# Nanobody variants against a deazaflavin-dependent oxidoreductase

The target was a deazaflavin-dependent oxidoreductase of the nitroreductase family, from Actinomycetes. Its modelled binding site combined a helix, neighbouring strands and loops, and the C-terminus.

Target sequence: MTDTADRSYDVRAVRRALAIGPGSPREARTIDITTLGRRTGRPRRIEIWFHHVDGRWYLSGMPVPRSWHANLSAHPHFTFHLKNGVRADLPATAVPVKDPAVRHRVLSAVVALQDEPGLRTRVTQRQRLEDWLKHSPLIEIVFDDERLRPPLS

Starting nanobody (VHH, 124 residues): EVQLVESGGGVVQPGGSLRLSCAASGFTRIPEFMYWYRQAAGIERELIASIVDTGITYYVDSVKGRFTISRDNSENTMYLQMNSLRAEDTGLYYCAAAEFVPSGNGDVEYQEYWGQGTLVTVSS

Folding the sequences together gives this model.
């Protein structure tokens, strides 16, 4: 009896799915993540966009307190779920981006998405980079599978 | 007073190498973050590399594999080794640093410091 393990995935297909850019459609950016609840320790699965800047991957969000960010701050290991076209469950670790200049570069790219044709934000008001710089979460996604990590320096 | 002084710029042919240095002085402690920025004609100044006092580095895609940032914390000096230079690497290269400093009762401010820049010209 042959069994396809759900932790087994096509690495080339996953790498292609992860290599999104400014022109990528909404569906290509849309994933789920499963985090452990900060207070409960129970799995919490939500829909979110991921971002790809300078060969690295990120989670961010509007400059308000976010449960997923609080959960990852307490329990940084999580699962990244590709669900549109390519389906894969990717163990990953959240690493806060503390460097102010790297933060500026990445959040600039994220906020600029509001101006991409064909992308619509979930909010009705224009997003300002200065608000995101002050208060938005920014987490780098480091995949457990080394075949998915960016090349060294 | 805080000073950042770049050196090592010059004229080089495509495929060549240069090593830039940035001497930092006047800080009460070594800065946590140091950076190289580049400004080409008609383009906004852009981050190209960063290095944390613990040695962790970041590079933008356009320089990955060609440039190496490093720092010597005992000398408070940062370096940029630039290999396989291209015409599009031509520009004014700035050293920068950042630290979080107290600004009053319980407040912390982000302070940036900038050097004057050193010119790199890649010309065939």
């Amino acid at each position: 009896m042959t069994d396809t393990a759900d932790r087994s995935y096509d690495v080339r297909a996953v790498r292609r799915a992860l290599a999104i850019g400014p022109g990528s459609p909404r569906e290509a950016r849309t994933i789920d993540i499963t985090t452990l609840g900060r207070r409960t320790g129970r799995p919490r699965r939500i829909e979110i966009w991921f971002h790809h800047v300078d060969g690295r991957w990120y989670l961010s969000g509007m400059p308000v307190p976010r449960s997923w960010h609080a959960n990852l701050s307490a329990h940084p290991h999580f699962t990244f779920h590709l669900k549109n076209g390519v389906r894969a469950d990717l163990p990953a670790t959240a690493v806060p981006v503390k460097d102010p200049a790297v933060r500026h570069r990445v959040l600039s790219a994220v906020v600029a998405l509001q101006d991409e044709p064909g992308l619509r934000t979930r909010v009705t008001q224009r997003q300002r980079l200065e608000d995101w710089l002050k208060h938005s979460p920014l987490i780098e996604i480091v995949f457990d599978d080394e075949r998915l990590r960016p090349p060294l320096s | 007073e805080v000073q950042l002084v770049e050196s090592g710029g010059g004229v080089v042919q495509p495929g060549g190498s240069l090593r830039l240095s940035c001497a930092a002085s006047g800080f009460t402690r070594i800065p946590e973050f140091m950076y190289w920025y580049r400004q080409a004609a008609g383009i906004e100044r852009e981050l190209i590399a960063s290095i944390v006092d613990t040695g962790i580095t970041y590079y933008v895609d356009s320089v990955k594999g060609r440039f190496t940032i490093s720092r010597d914390n005992s000398e408070n000096t940062m370096y940029l080794q630039m290999n396989s230079l291209r015409a599009e690497d031509t520009g004014l290269y700035y050293c920068a640093a950042a630290e979080f400093v107290p600004s009053g009762n319980g407040d912390v401010e982000y302070q940036e410091y900038w050097g004057q820049g050193t010119l790199v010209t890649v010309s065939s």

On the target, loop residues K98 and D99 led into a helix bearing P100, A101, V102 and R105. Beside it lay D54 in a loop, R56 in a strand and the terminal S153. Numbering is sequential along each chain and follows no antibody scheme.

All structures and outcomes came from computational prediction, and none was measured. Each mutant was compared with its parent, the best design up to that point.

## Y58H

In the starting design, the binder's CDR2 residue Y58 hydrogen-bonded to target D54 and lay against D54, R56 and V102. Histidine here ranked far lower, and the mutant could not be placed reliably on the target. The smaller ring probably could not reproduce tyrosine's reach and packing.

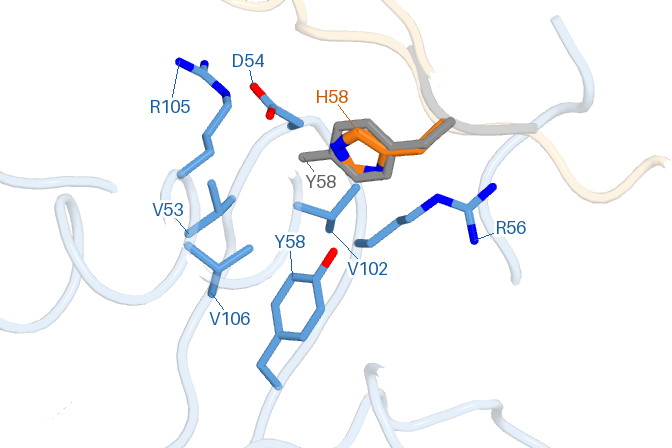
Binder Y58H near target D54, R56 and V102, with the old side chain in gray, the new one in orange and target residues in blue. Only one of the repeated predictions is pictured each time, with dashes for its possible hydrogen bonds; the text goes by what most predictions agree on, which may be fewer bonds.

## S50F and Y58G

This mutant removed the side chain of binder Y58 and put phenylalanine in place of CDR2 residue S50, a hydrogen-bond partner of target D99. The predicted loss was large, and no dependable complex emerged. Crowding at position 50, a gap at 58, or both could have been responsible.

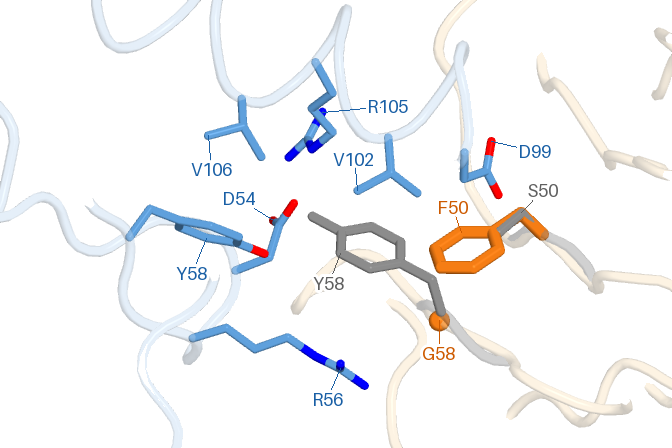
S50F and Y58G laid onto the parent's pose, near target D54, R56, D99 and V102.

## Y110D

The binder's Y110, in CDR3, rested on target P100 and was changed to aspartate. The mutant ranked far below the parent, with its placement uncertain. A short, charged side chain was probably a poor partner for the nonpolar proline ring.

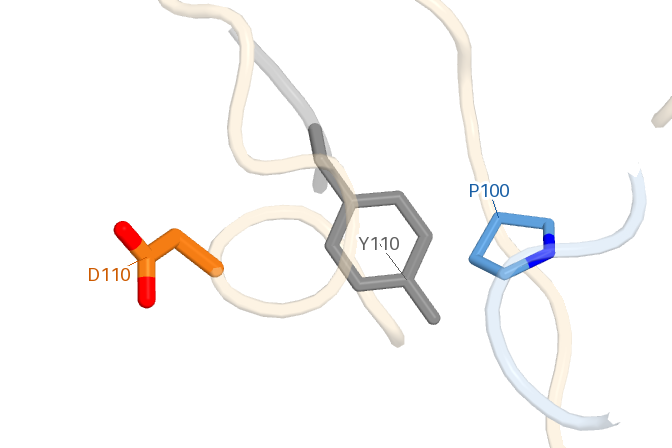
Y110D beside target P100, superimposed on the parent's pose.

## S50W

Tryptophan replaced binder S50, whose hydroxyl bonded to target D99. A large predicted loss followed. No new contacts could be trusted, but the bulky indole probably did not fit where serine had approached the carboxylate.

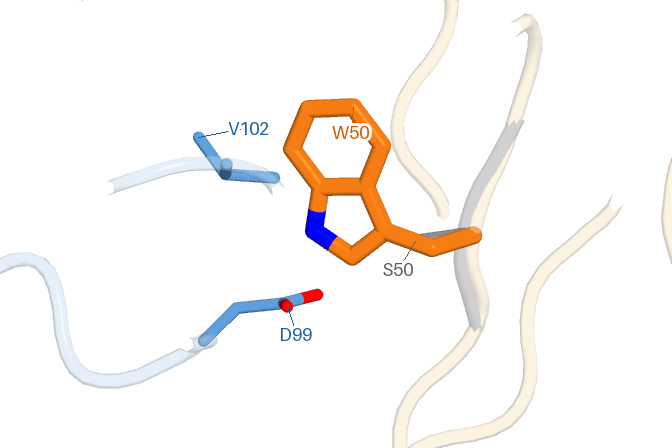
S50W in the parent's pose, with target D99 and V102.

## Y35K and T57E

Lysine replaced the binder's CDR1 residue Y35, which hydrogen-bonded to target D99 and lay against D99 and A101. Glutamate replaced CDR2 residue T57, which only grazed target R56. Together they ranked far lower and left the binding geometry unresolved. Although each new charge was opposite to that of a nearby target residue, this may not have offset the loss of tyrosine.

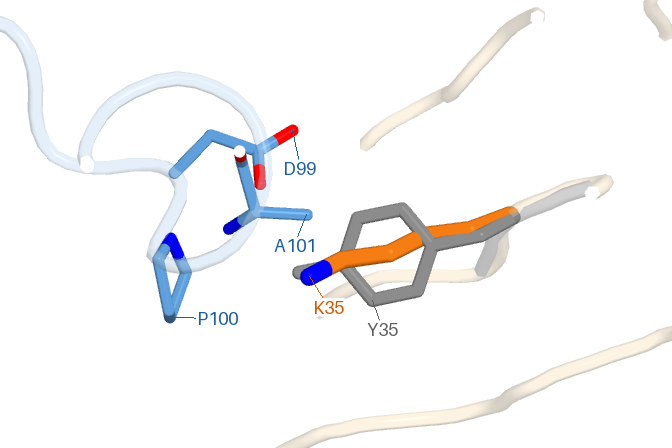
Y35K overlaid on the parent's pose, near target D99, P100 and A101.

## Y35F

This change kept the ring of binder Y35 and removed only the hydroxyl that bonded to target D99. The result was a large predicted loss, without a reliable arrangement of the chains. This suggested that the hydroxyl itself mattered, since a partly buried carboxylate generally needs donors to replace water.

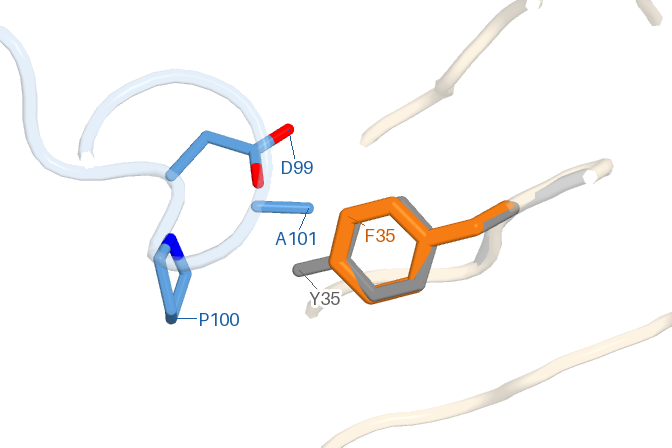
Y35F with target D99, P100 and A101, shown in the parent's pose.

## Y58R and Y110L

Binder Y58, which contacted target D54, R56 and V102, became arginine, while binder Y110, on target P100, became leucine. The pair ranked far lower and gave no trustworthy interface. Arginine may have been unwelcome near target R56, but the effects of the two changes could not be separated.

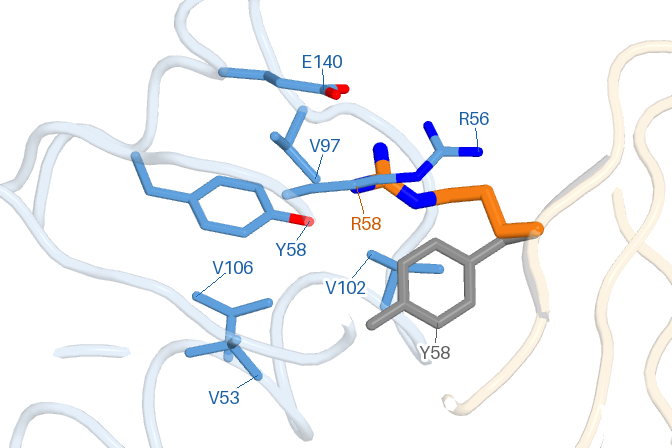
Binder Y58R laid onto the parent's pose, near the target's R56, Y58 and V102.

## F33Y and Y35F

In CDR1, a hydroxyl was added to F33, which covered target K98, D99 and P100, and removed from Y35, where it bonded to target D99. The predicted loss was large and the docking uncertain. Y35F had done similar damage alone, so little could be concluded about F33Y beyond its failure to compensate.

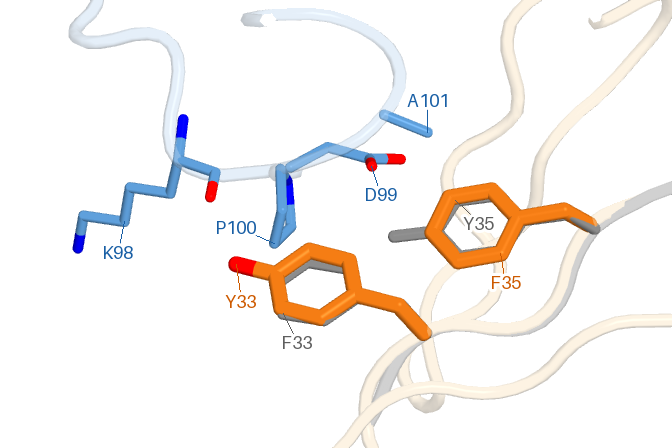
F33Y and Y35F in the parent's pose, alongside target K98, D99, P100 and A101.

## Y58T

Threonine took the place of binder Y58, the ring lying across target D54, R56 and V102. It ranked far beneath the parent, and its contacts could not be assigned. Threonine retained a hydroxyl, but presumably held it too close to the backbone and offered too little packing surface.

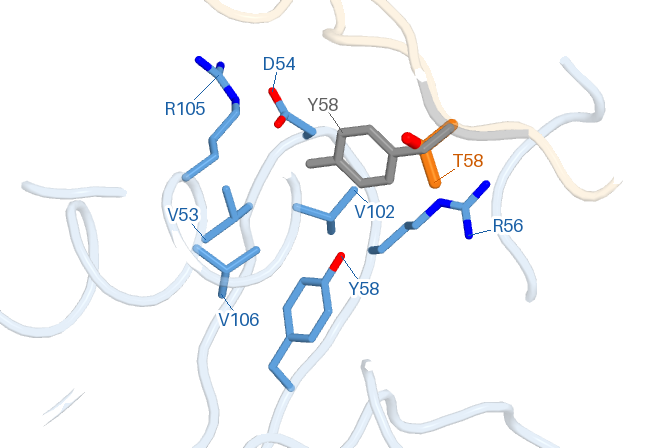
Binder Y58T superimposed on the parent's pose, among target D54, R56 and V102.

## I56R and S103G

Binder I56 in CDR2 became arginine, and S103 in CDR3 became glycine; neither had touched the target consistently. The mutant ranked higher and became the parent. The new residues also lacked steady contacts, so the interface did not explain the gain, and neither change could be credited alone.

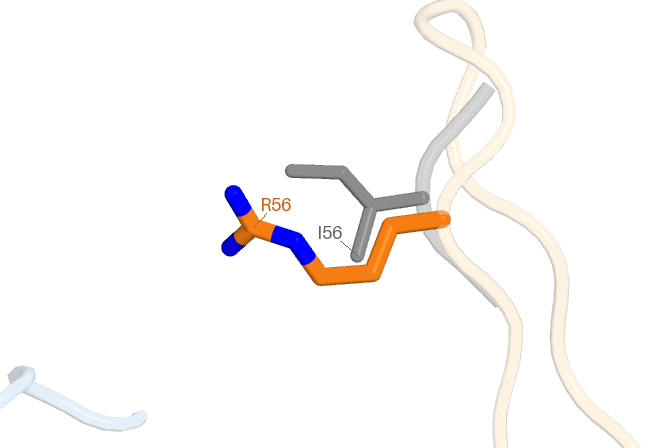
Binder I56R, with no target residue near enough to be drawn.

## F33Q

Glutamine replaced binder F33, which sat against target K98, D99 and P100. The change brought a large predicted loss, and the nanobody's position became unclear. A flexible, polar amide was probably a poor substitute for a flat ring over the start of the helix.

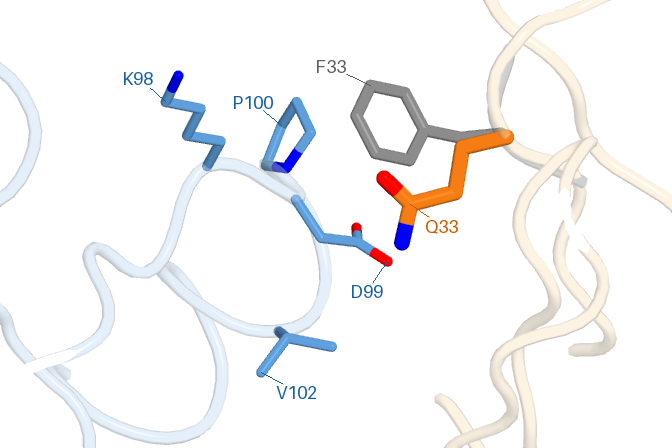
F33Q overlaid on the parent's pose, with target K98, D99 and P100.

## I30T and Y58H

CDR1 residue I30, which had no lasting target contact, became threonine, and binder Y58, the partner of target D54, became histidine. This mutant ranked far lower and had no well-defined binding mode. The earlier result for Y58H suggested that histidine was enough to account for the loss.

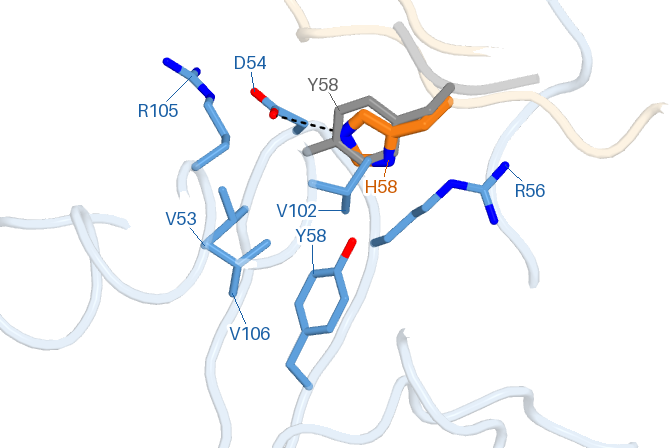
Binder Y58H near target D54, R56, V102 and R105.

## F100Y

The binder's CDR3 residue F100, which leaned on target P100, was changed to tyrosine. This gave a predicted gain and was carried forward with I56R and S103G. The tyrosine made no persistent contact with the target, so the contacts left the improvement unexplained.

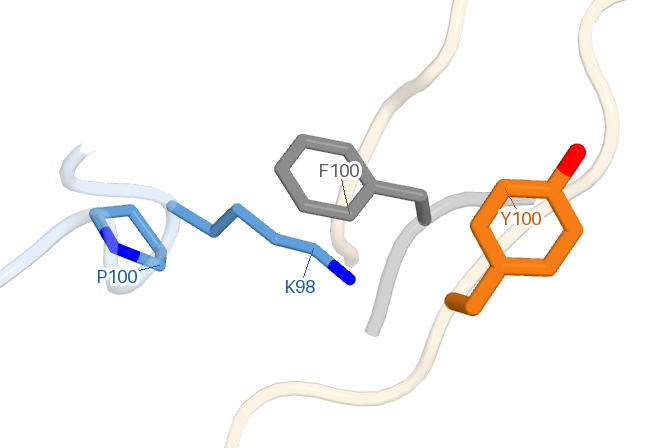
Binder F100Y beside target K98 and P100.

## F33H and T57D

Histidine replaced binder F33 over target K98, D99 and P100, and aspartate replaced binder T57. In this parent, T57 hydrogen-bonded through its backbone to target R56 and also bonded to the backbone of target S153. The mutant ranked far lower, and no convincing complex was predicted. A more polar ring at 33 or the loss of threonine's hydroxyl could each have contributed.

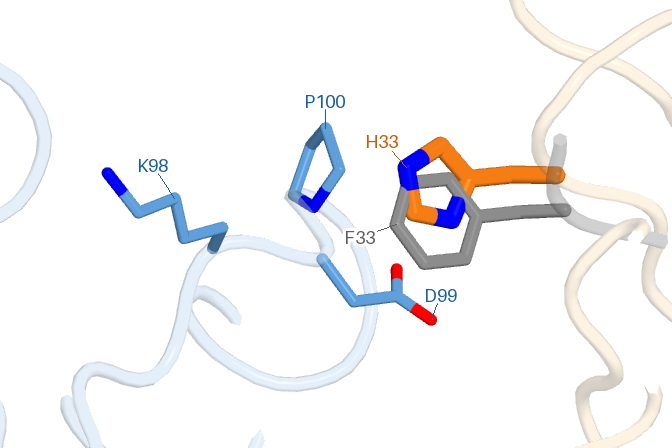
F33H with target K98, D99 and P100.

## Y110I

Binder Y110, still resting on target P100, was changed to isoleucine. The predicted gain was large, and this mutant became the parent. I110 kept the proline contact. Binder Y100 now also met target P100 and hydrogen-bonded to the backbone of target K98, while binder Y35 gained a bond to the backbone of target A101. The compact, nonpolar side chain may have suited the proline, unlike aspartate, while letting neighbouring residues settle closer.

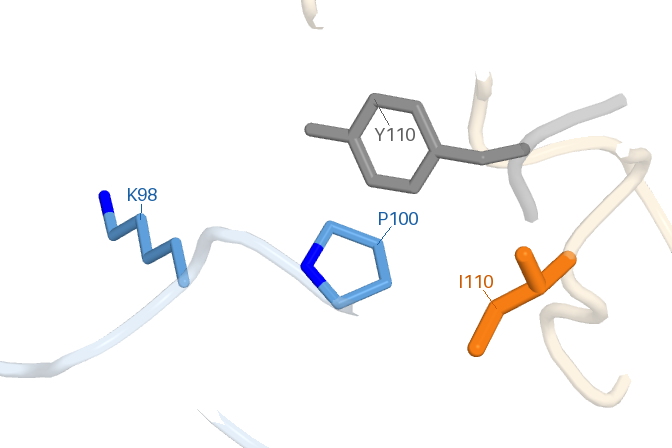
Y110I next to target K98 and P100.

## V52L and Y100F

CDR2 residue V52, in marginal contact with target D99, became leucine. Binder Y100, which bonded to the target's K98 backbone and lay on P100, reverted to phenylalanine. The mutant ranked far lower, and the parent was retained. L52 still only brushed D99, F100 made just a glancing contact with K98, and binder Y35 lost its bond to the target's A101 backbone. Removal of the hydroxyl was a plausible cause, consistent with F100Y, although leucine's added bulk may have contributed.

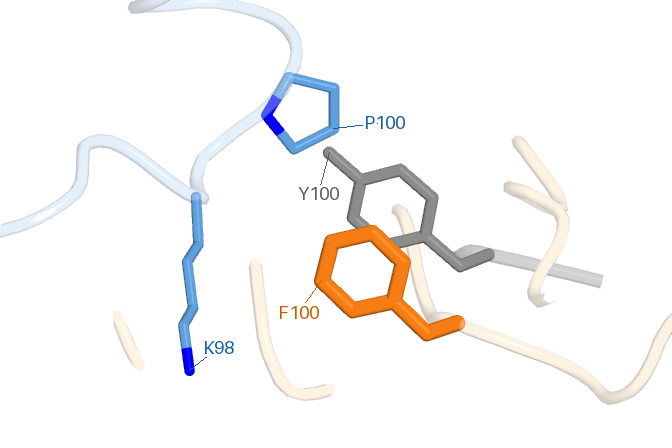
Binder Y100F near target K98 and P100.

## The design with I56R, F100Y, S103G and Y110I

The best design carried these four changes, ranked far above the start and had a confidently predicted interface.

Final sequence: EVQLVESGGGVVQPGGSLRLSCAASGFTRIPEFMYWYRQAAGIERELIASIVDTGRTYYVDSVKGRFTISRDNSENTMYLQMNSLRAEDTGLYYCAAAEYVPGGNGDVEIQEYWGQGTLVTVSS

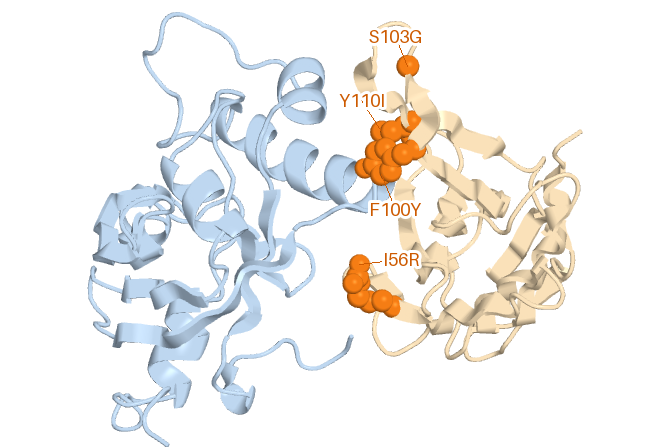
The whole final complex, with the target in pale blue, the binder in pale orange and side chains differing from the start as orange spheres.

The predictions favored hydroxyl donors for target D99, supplied by tyrosine at binder position 35 and a small serine at 50. Around target P100, they favored phenylalanine at 33, a compact hydrophobic isoleucine at 110 and a tyrosine at 100 able to reach the target's K98 backbone. At target D54, R56 and V102, tyrosine at binder position 58 outranked every alternative tried. Binder T57, Y59 and framework residues L47, V60, D61 and K64 completed the modelled interface, but their individual preferences were not tested.

The predictions argued against removing the binder's hydroxyl at 35, placing a bulky ring at 50, shortening the side chain at 58, or setting glutamine at 33 or aspartate at 110 against the proline. Overall, they favored nonpolar cover for the start of the target's helix and well-placed neutral hydrogen-bond donors for its aspartates.